The target is an SRPBCC family protein from Bacteroidota.

Target sequence: MEITSGWKDAPGKINDVFNFASDLNNMGILMPEQVINWKADTDTCSFTIKGMTNLSLRLDEIRPNRLIRLVPNGKSPFEFDLVMHFREIGEEQTQIKVELNAELNPMLAMMAKRPLQNLVNIIAEKLSYQKF

Starting nanobody (VHH), numbered sequentially along the chain: QLQLQESGPGLVKPSETLSLTCTVSGGSIQGIFVFWGWIRQPPGKGLEWIGHIYYDGDTYYNPSLENRVTISVDTSKNQFSLKLSSVTAADTAVYYCARTAVFSMRIDHRGQGTLVTVSS

Folding the sequences together gives this model.
Amino acid sequence: MEITSGWKDAPGKINDVFNFASDLNNMGILMPEQVINWKADTDTCSFTIKGMTNLSLRLDEIRPNRLIRLVPNGKSPFEFDLVMHFREIGEEQTQIKVELNAELNPMLAMMAKRPLQNLVNIIAEKLSYQKF
Amino acid sequence: QLQLQESGPGLVKPSETLSLTCTVSGGSIQGIFVFWGWIRQPPGKGLEWIGHIYYDGDTYYNPSLENRVTISVDTSKNQFSLKLSSVTAADTAVYYCARTAVFSMRIDHRGQGTLVTVSS
């Protein structure tokens, strides 16, 4: 199942937008408020989804100014990746897109579509509002 | 510290509509990783799932009840509700409101329950 924010305007130079997003300490700022206890190092992060579970992600792929892929680091309720895409459409005019690819059984996929869409949209919206 | 509390009439006449409200305190109903739902337990029987609502209004109902069930949410009041129409004695049960974690589909918080009796 693929869920995407679509392309969003993130004003700024692509290097600045990408470097902000590639720092996993900054990633915690982009999460919805229900994500707490954010901790990160160079290539992993861990956090708590309030009232639910602890999760850890790791960087799986980085393509400078193009793509950041995060995957589960250890235990996860399902297999997924979280992908941030970047493109430059003009001088200091960057666009970003957040994508989630998840392997869910049919019942969970039908019920989780709206929650996952909201998550992806929140991350993209918060990144688009960052000042560089 | 999150608490769910059912409220509503404990006695409903046959053919009328059962109406319950769940008030959420100690946390926001606008959680993006949870569903808000209703379950019931008829006397001497197991738990039966009635349905879920996401805080944006999206619903999923038990197919056996879907023609009679409406679940609604009022985010401004931090509440969600159940309406079950055309009730019979078979609808007598303890009704619980509950919060379900999206990714596990497990209830992580449940109200104390309220008995609703369908009787003349």

All structures and outcomes here come from computation, and none has been measured in an experiment.

## Variant 1

The binder's Gly31, in CDR1, only grazes target Gln34. What does G31H do?

Result: The modelled interface improves, and this variant becomes the reference. His31 rests against target Gln34 and hydrogen-bonds to the backbone of target Lys50. Histidine probably helps by reaching a polar loop surface where glycine has no side chain to offer.

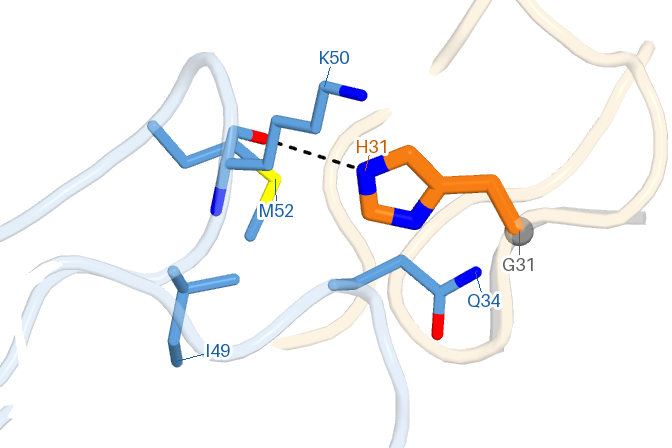
G31H near target Gln34 and Lys50, with the old residue in gray, the new in orange and the target's residues in blue. Here and below, any dashes link polar atoms that lie close in one sampled model; only those that persist from model to model count as bonds in the text.

## Variant 2

Binder Asp56 forms a salt bridge with target Arg114, Tyr60 touches target Met111, and Phe103 in CDR3 lies against target Pro77, Phe78 and Leu116. What follows from D56T, Y60V and F103A?

Result: The modelled interface deteriorates sharply, leaving no reliable binding pose. Losing a charge and two aromatic rings could all contribute.

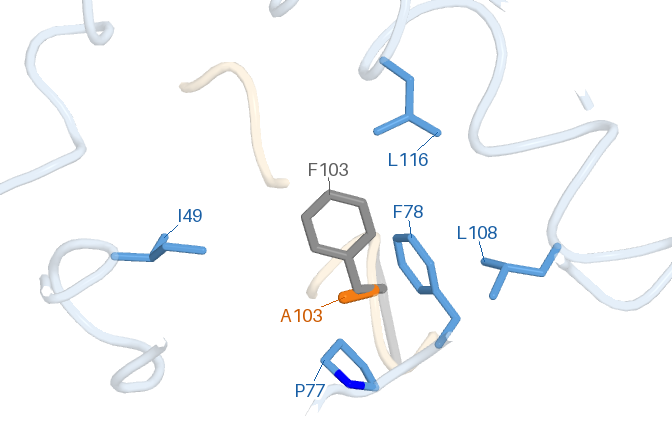
F103A with target Pro77, Phe78 and Leu116.

## Variant 3

Binder His31 meets target Gln34 and Lys50, Ile32 touches target Pro32, Leu119 and Ile122, and Val102 sits on target Ala112 and Pro115. How do H31L, I32Q and V102F fare?

Result: A large deterioration leaves the binder's placement uncertain. Leucine cannot make histidine's side-chain hydrogen bond, glutamine brings polarity to a nonpolar patch, and phenylalanine may crowd the target helix.

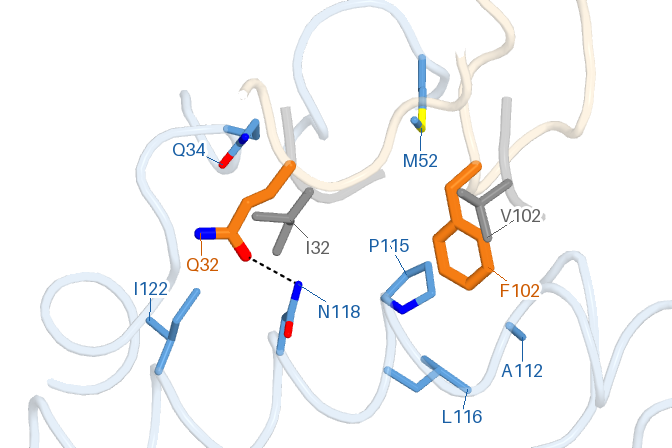
V102F and I32Q with target Ala112, Pro115 and Ile122.

## Variant 4

Binder Phe35 in CDR1 covers target Met111 and Pro115, Phe103 contacts target Pro77, Phe78 and Leu116, and Asp108 brushes target Met52. What happens with F35M, F103H and D108M?

Result: The modelled interface deteriorates greatly, and no dependable pose emerges. One possible cause is that histidine is too polar for the surroundings of binder position 103.

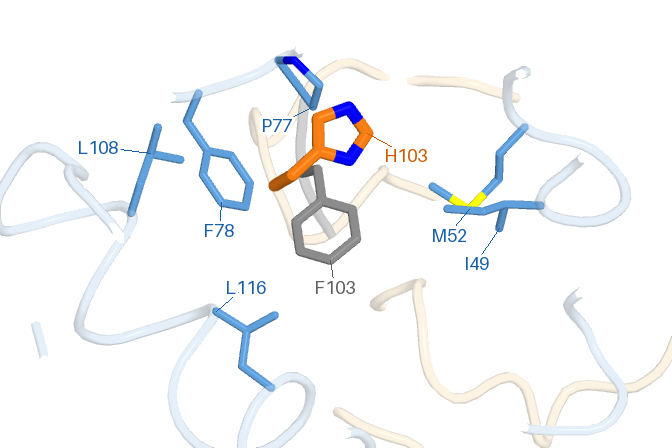
F103H beside target Pro77, Phe78 and Leu116.

## Variant 5

In CDR2, binder Tyr54 lies on target Arg114 and Pro115 and hydrogen-bonds to target Asn118, while Val102 and Phe103 make nonpolar CDR3 contacts. What is the effect of Y54V, V102A and F103W?

Result: There is a steep deterioration, with no trustworthy pose. The smaller side chains probably give up contact with the helix, and tryptophan may be too bulky.

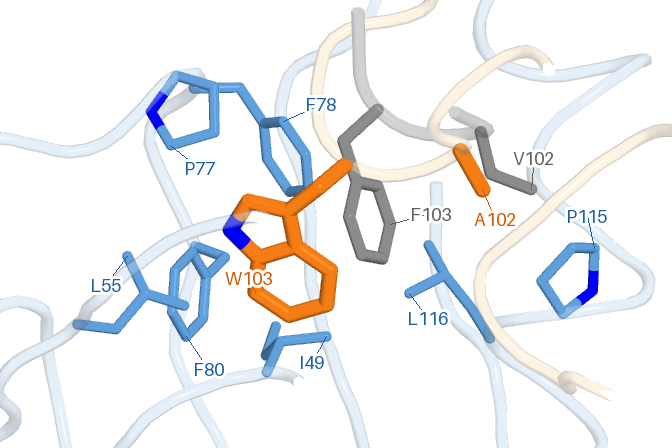
F103W and V102A with target Phe78, Pro115 and Leu116.

## Variant 6

Binder Phe33 in CDR1 touches the target's Pro32, Gln34, Val35, Ile49, Met52 and Leu119, and binder Phe35 and Tyr54 both meet target Pro115. What do F33L, F35Y and Y54M do together?

Result: The modelled interface deteriorates severely. Methionine cannot keep tyrosine's hydroxyl bond to target Asn118, but without a reliable pose no single substitution can be blamed.

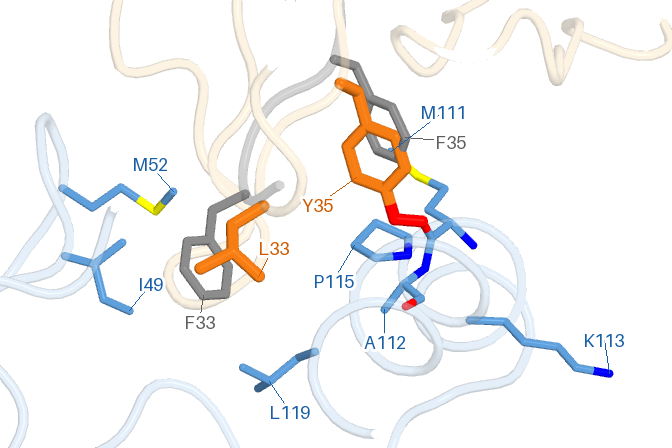
F33L and F35Y with target Met52, Met111 and Pro115.

## Variant 7

Binder Phe35 rests on target Met111 and Pro115, and binder Met105 in CDR3 touches the same methionine. What comes of F35T and M105A?

Result: The modelled interface improves greatly, and both substitutions join the reference. Thr35 keeps the contact with target Pro115, while Ala105 hardly reaches the target. Framework Trp49 now meets target Met107 and Met111, and binder Phe103 leaves target Pro77 but adds target Ile49, Leu55, Phe80 and Leu119. The smaller pair may let the binder settle with Phe103 deeper in this hydrophobic pocket, though their separate contributions are unknown.

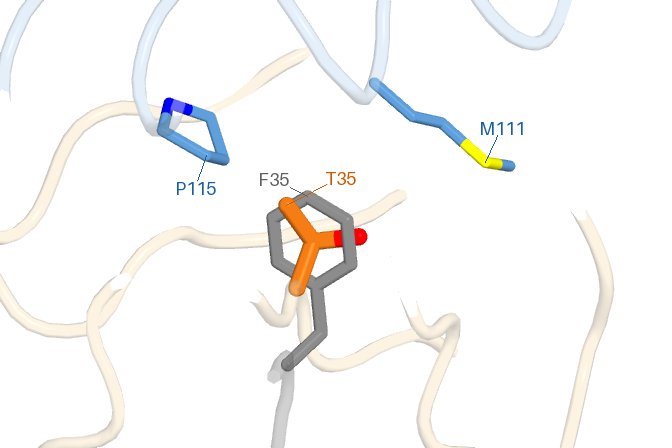
F35T beside target Met111 and Pro115.

## Variant 8

Binder Tyr54 hydrogen-bonds to target Asn118, Tyr60 now touches target Met110, and Phe103 occupies the pocket. How do Y54F, Y60W and F103L compare?

Result: The modelled interface deteriorates sharply, and the pose becomes uncertain. The missing hydroxyl at position 54 and a less fully occupied pocket are plausible causes.

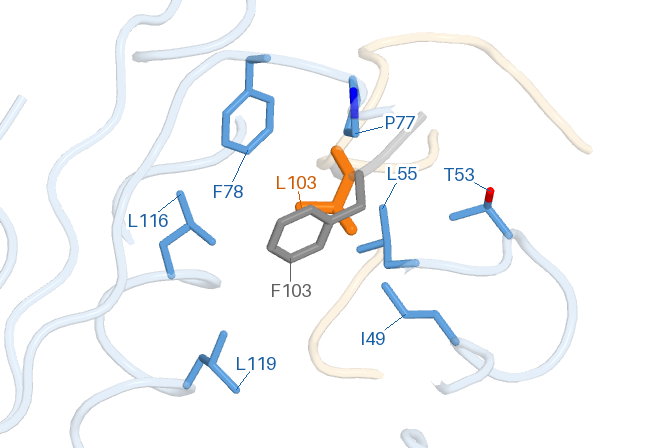
F103L with target Ile49, Leu55, Phe78 and Leu116.

## Variant 9

Binder Tyr54 and Tyr55 both hydrogen-bond to target Asn118, while Arg99 in CDR3 skims target Gly51 and Met52. What changes with Y54I, Y55S and R99L?

Result: The deterioration is large. Ile54 retains only target Arg114, and neither Ser55 nor Leu99 holds a lasting contact. Losing both bonds to target Asn118 probably explains much of it.

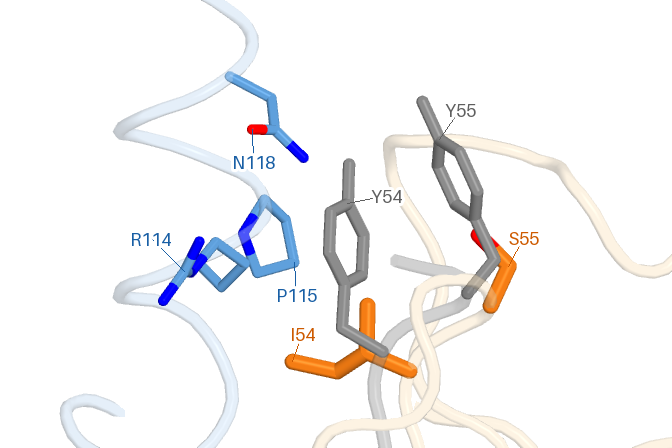
Y54I and Y55S with target Arg114, Pro115 and Asn118.

## Variant 10

Binder Ile32 contacts target Pro32, Gln34 and Ile122, and binder Phe103 reaches across the pocket. What if both become leucine, through I32L and F103L?

Result: The modelled interface deteriorates greatly. Leu32 finds target Pro32, Asn118, Leu119 and Ile122, but Leu103 keeps only target Phe78. Binder Thr35 and Trp49 also lose their contacts, suggesting that an underfilled pocket may unsettle the wider interface.

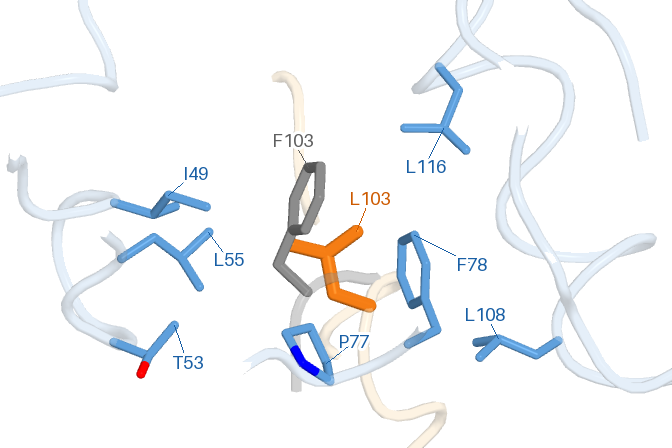
F103L near target Ile49, Phe78 and Leu116.

## Variant 11

Binder His31 bonds to the backbone of target Lys50, Asp56 pairs with target Arg114, and Phe103 fills the pocket. Where do H31F, D56W and F103M lead?

Result: They bring a severe deterioration, with no dependable pose. The new side chains cannot reproduce that hydrogen bond or salt bridge, and flexible methionine may replace a flat ring poorly.

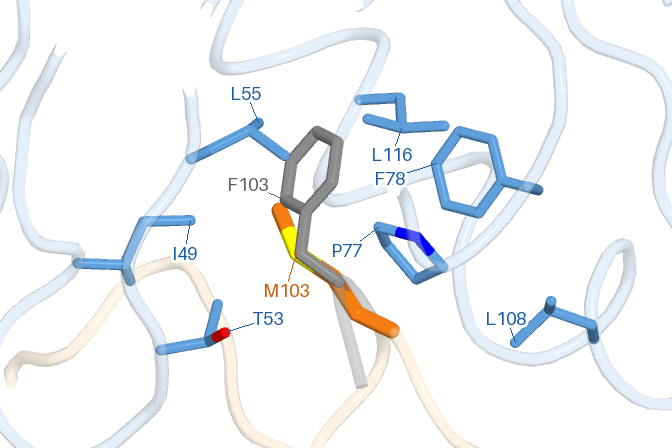
F103M with target Ile49, Leu55, Phe78 and Leu116.

## Variant 12

Binder Phe33 sits in the patch around target Ile49, Met52 and Leu119, and Asp58 in CDR2 forms a salt bridge with target Arg114. What do F33W and D58E do?

Result: The modelled interface deteriorates steeply, and the binder cannot be placed reliably. Both substitutions preserve chemical character while adding size, so space or reach may be limiting at either site.

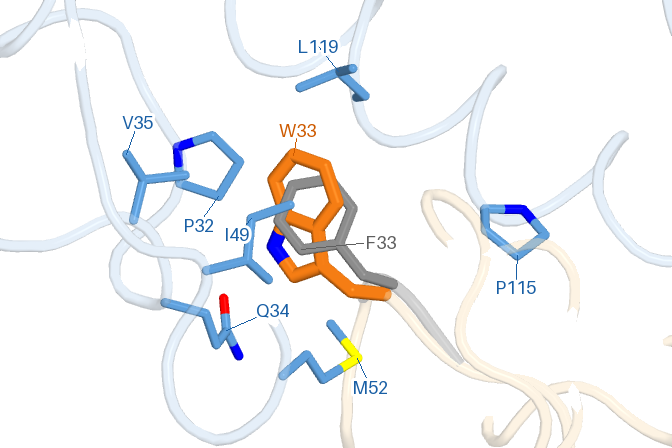
F33W with target Pro32, Ile49, Met52 and Leu119.

## Variant 13

In the binder's CDR3, Thr100 touches target Met111, Phe103 sits in the pocket, and Ser104 grazes target Thr53 and Pro77. How do T100F, F103L and S104G fare?

Result: The modelled interface deteriorates. Phe100 adds target Leu108 and Gly104 remains marginal, while Leu103 reaches only target Ile49 and Phe78. The extra helix contact apparently fails to offset the loss in the pocket.

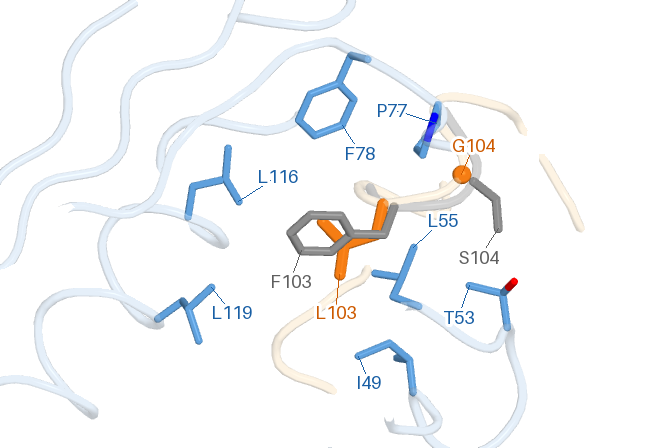
F103L and S104G with target Ile49, Thr53, Pro77 and Phe78.

## Variant 14

Binder Phe33 spans the patch that includes target Pro32, Met52 and Leu119. Binder Arg99 lightly touches target Gly51 and Met52, and Ser104 brushes target Thr53 and Pro77. What follows from F33L, R99K and S104R?

Result: The modelled interface improves, and all three enter the reference. Leu33 gives up target Pro32, Gln34 and Val35, keeps target Ile49, Met52 and Leu119, and adds target Pro115. Lys99 and Arg104 hydrogen-bond to the backbones of target Gly51 and Met52, respectively. These bonds may drive the gain, with leucine perhaps merely tolerated.

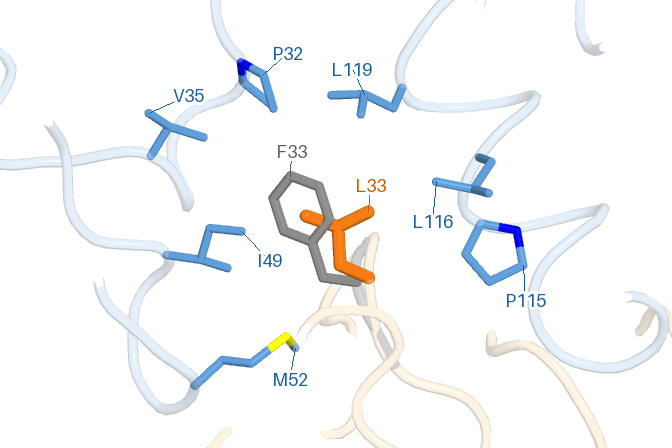
F33L with target Ile49, Met52, Pro115 and Leu119.

## Variant 15

Binder His31 engages target Gln34 and Lys50, Thr35 rests on target Pro115, and Ala101 touches target Met52. What happens with H31Q, T35I and A101M?

Result: The modelled interface deteriorates greatly. Added bulk at positions 35 and 101 may prevent a close approach, though there is no reliable pose to confirm this.

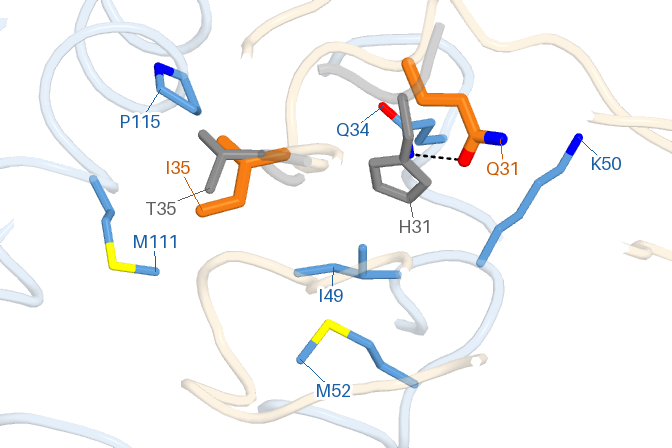
H31Q and T35I with target Gln34, Lys50 and Pro115.

## Which design ranks highest?

Variant 14 does, carrying G31H, F33L, F35T, R99K, S104R and M105A. Its modelled interface is greatly improved over the start and is predicted with confidence.

Its sequence: QLQLQESGPGLVKPSETLSLTCTVSGGSIQHILVTWGWIRQPPGKGLEWIGHIYYDGDTYYNPSLENRVTISVDTSKNQFSLKLSSVTAADTAVYYCAKTAVFRARIDHRGQGTLVTVSS

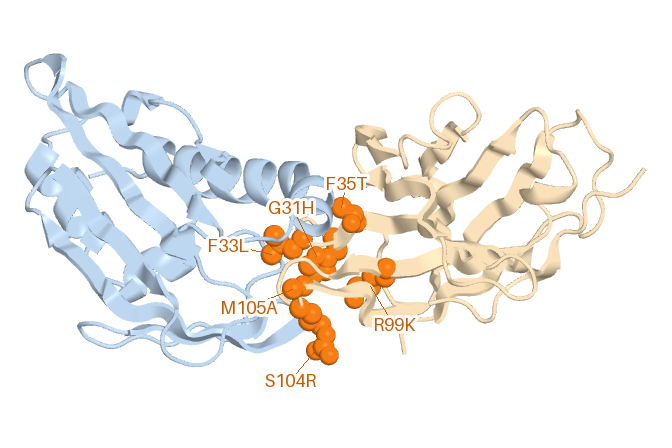
The whole complex, with the target in pale blue, the binder in pale orange and side chains that differ from the start as orange spheres.

## What does this target want from a binder?

The predictions favor phenylalanine at binder position 103, in the pocket formed by target Ile49, Met52, Leu55, Phe78, Phe80 and Leu116. Nearby, they favor modest nonpolar side chains: the binder's Ile32, Leu33, Ala101 and Val102. The small pair Thr35 and Ala105 appears to allow a closer fit.

Polar contacts complete the predicted interface. Binder His31, Lys99 and Arg104 hydrogen-bond to the target backbone from Lys50 to Met52. In CDR2, Tyr54 and Tyr55 bond to target Asn118, and Asp56 supplies a negative charge opposite target Arg114.

The predictions disfavor variants that replace binder Phe103, remove those CDR2 polar groups, or add bulk at binder positions 33, 101 or 102. Only G31H is tested alone, so the other preferences are inferred from combined substitutions and their contacts.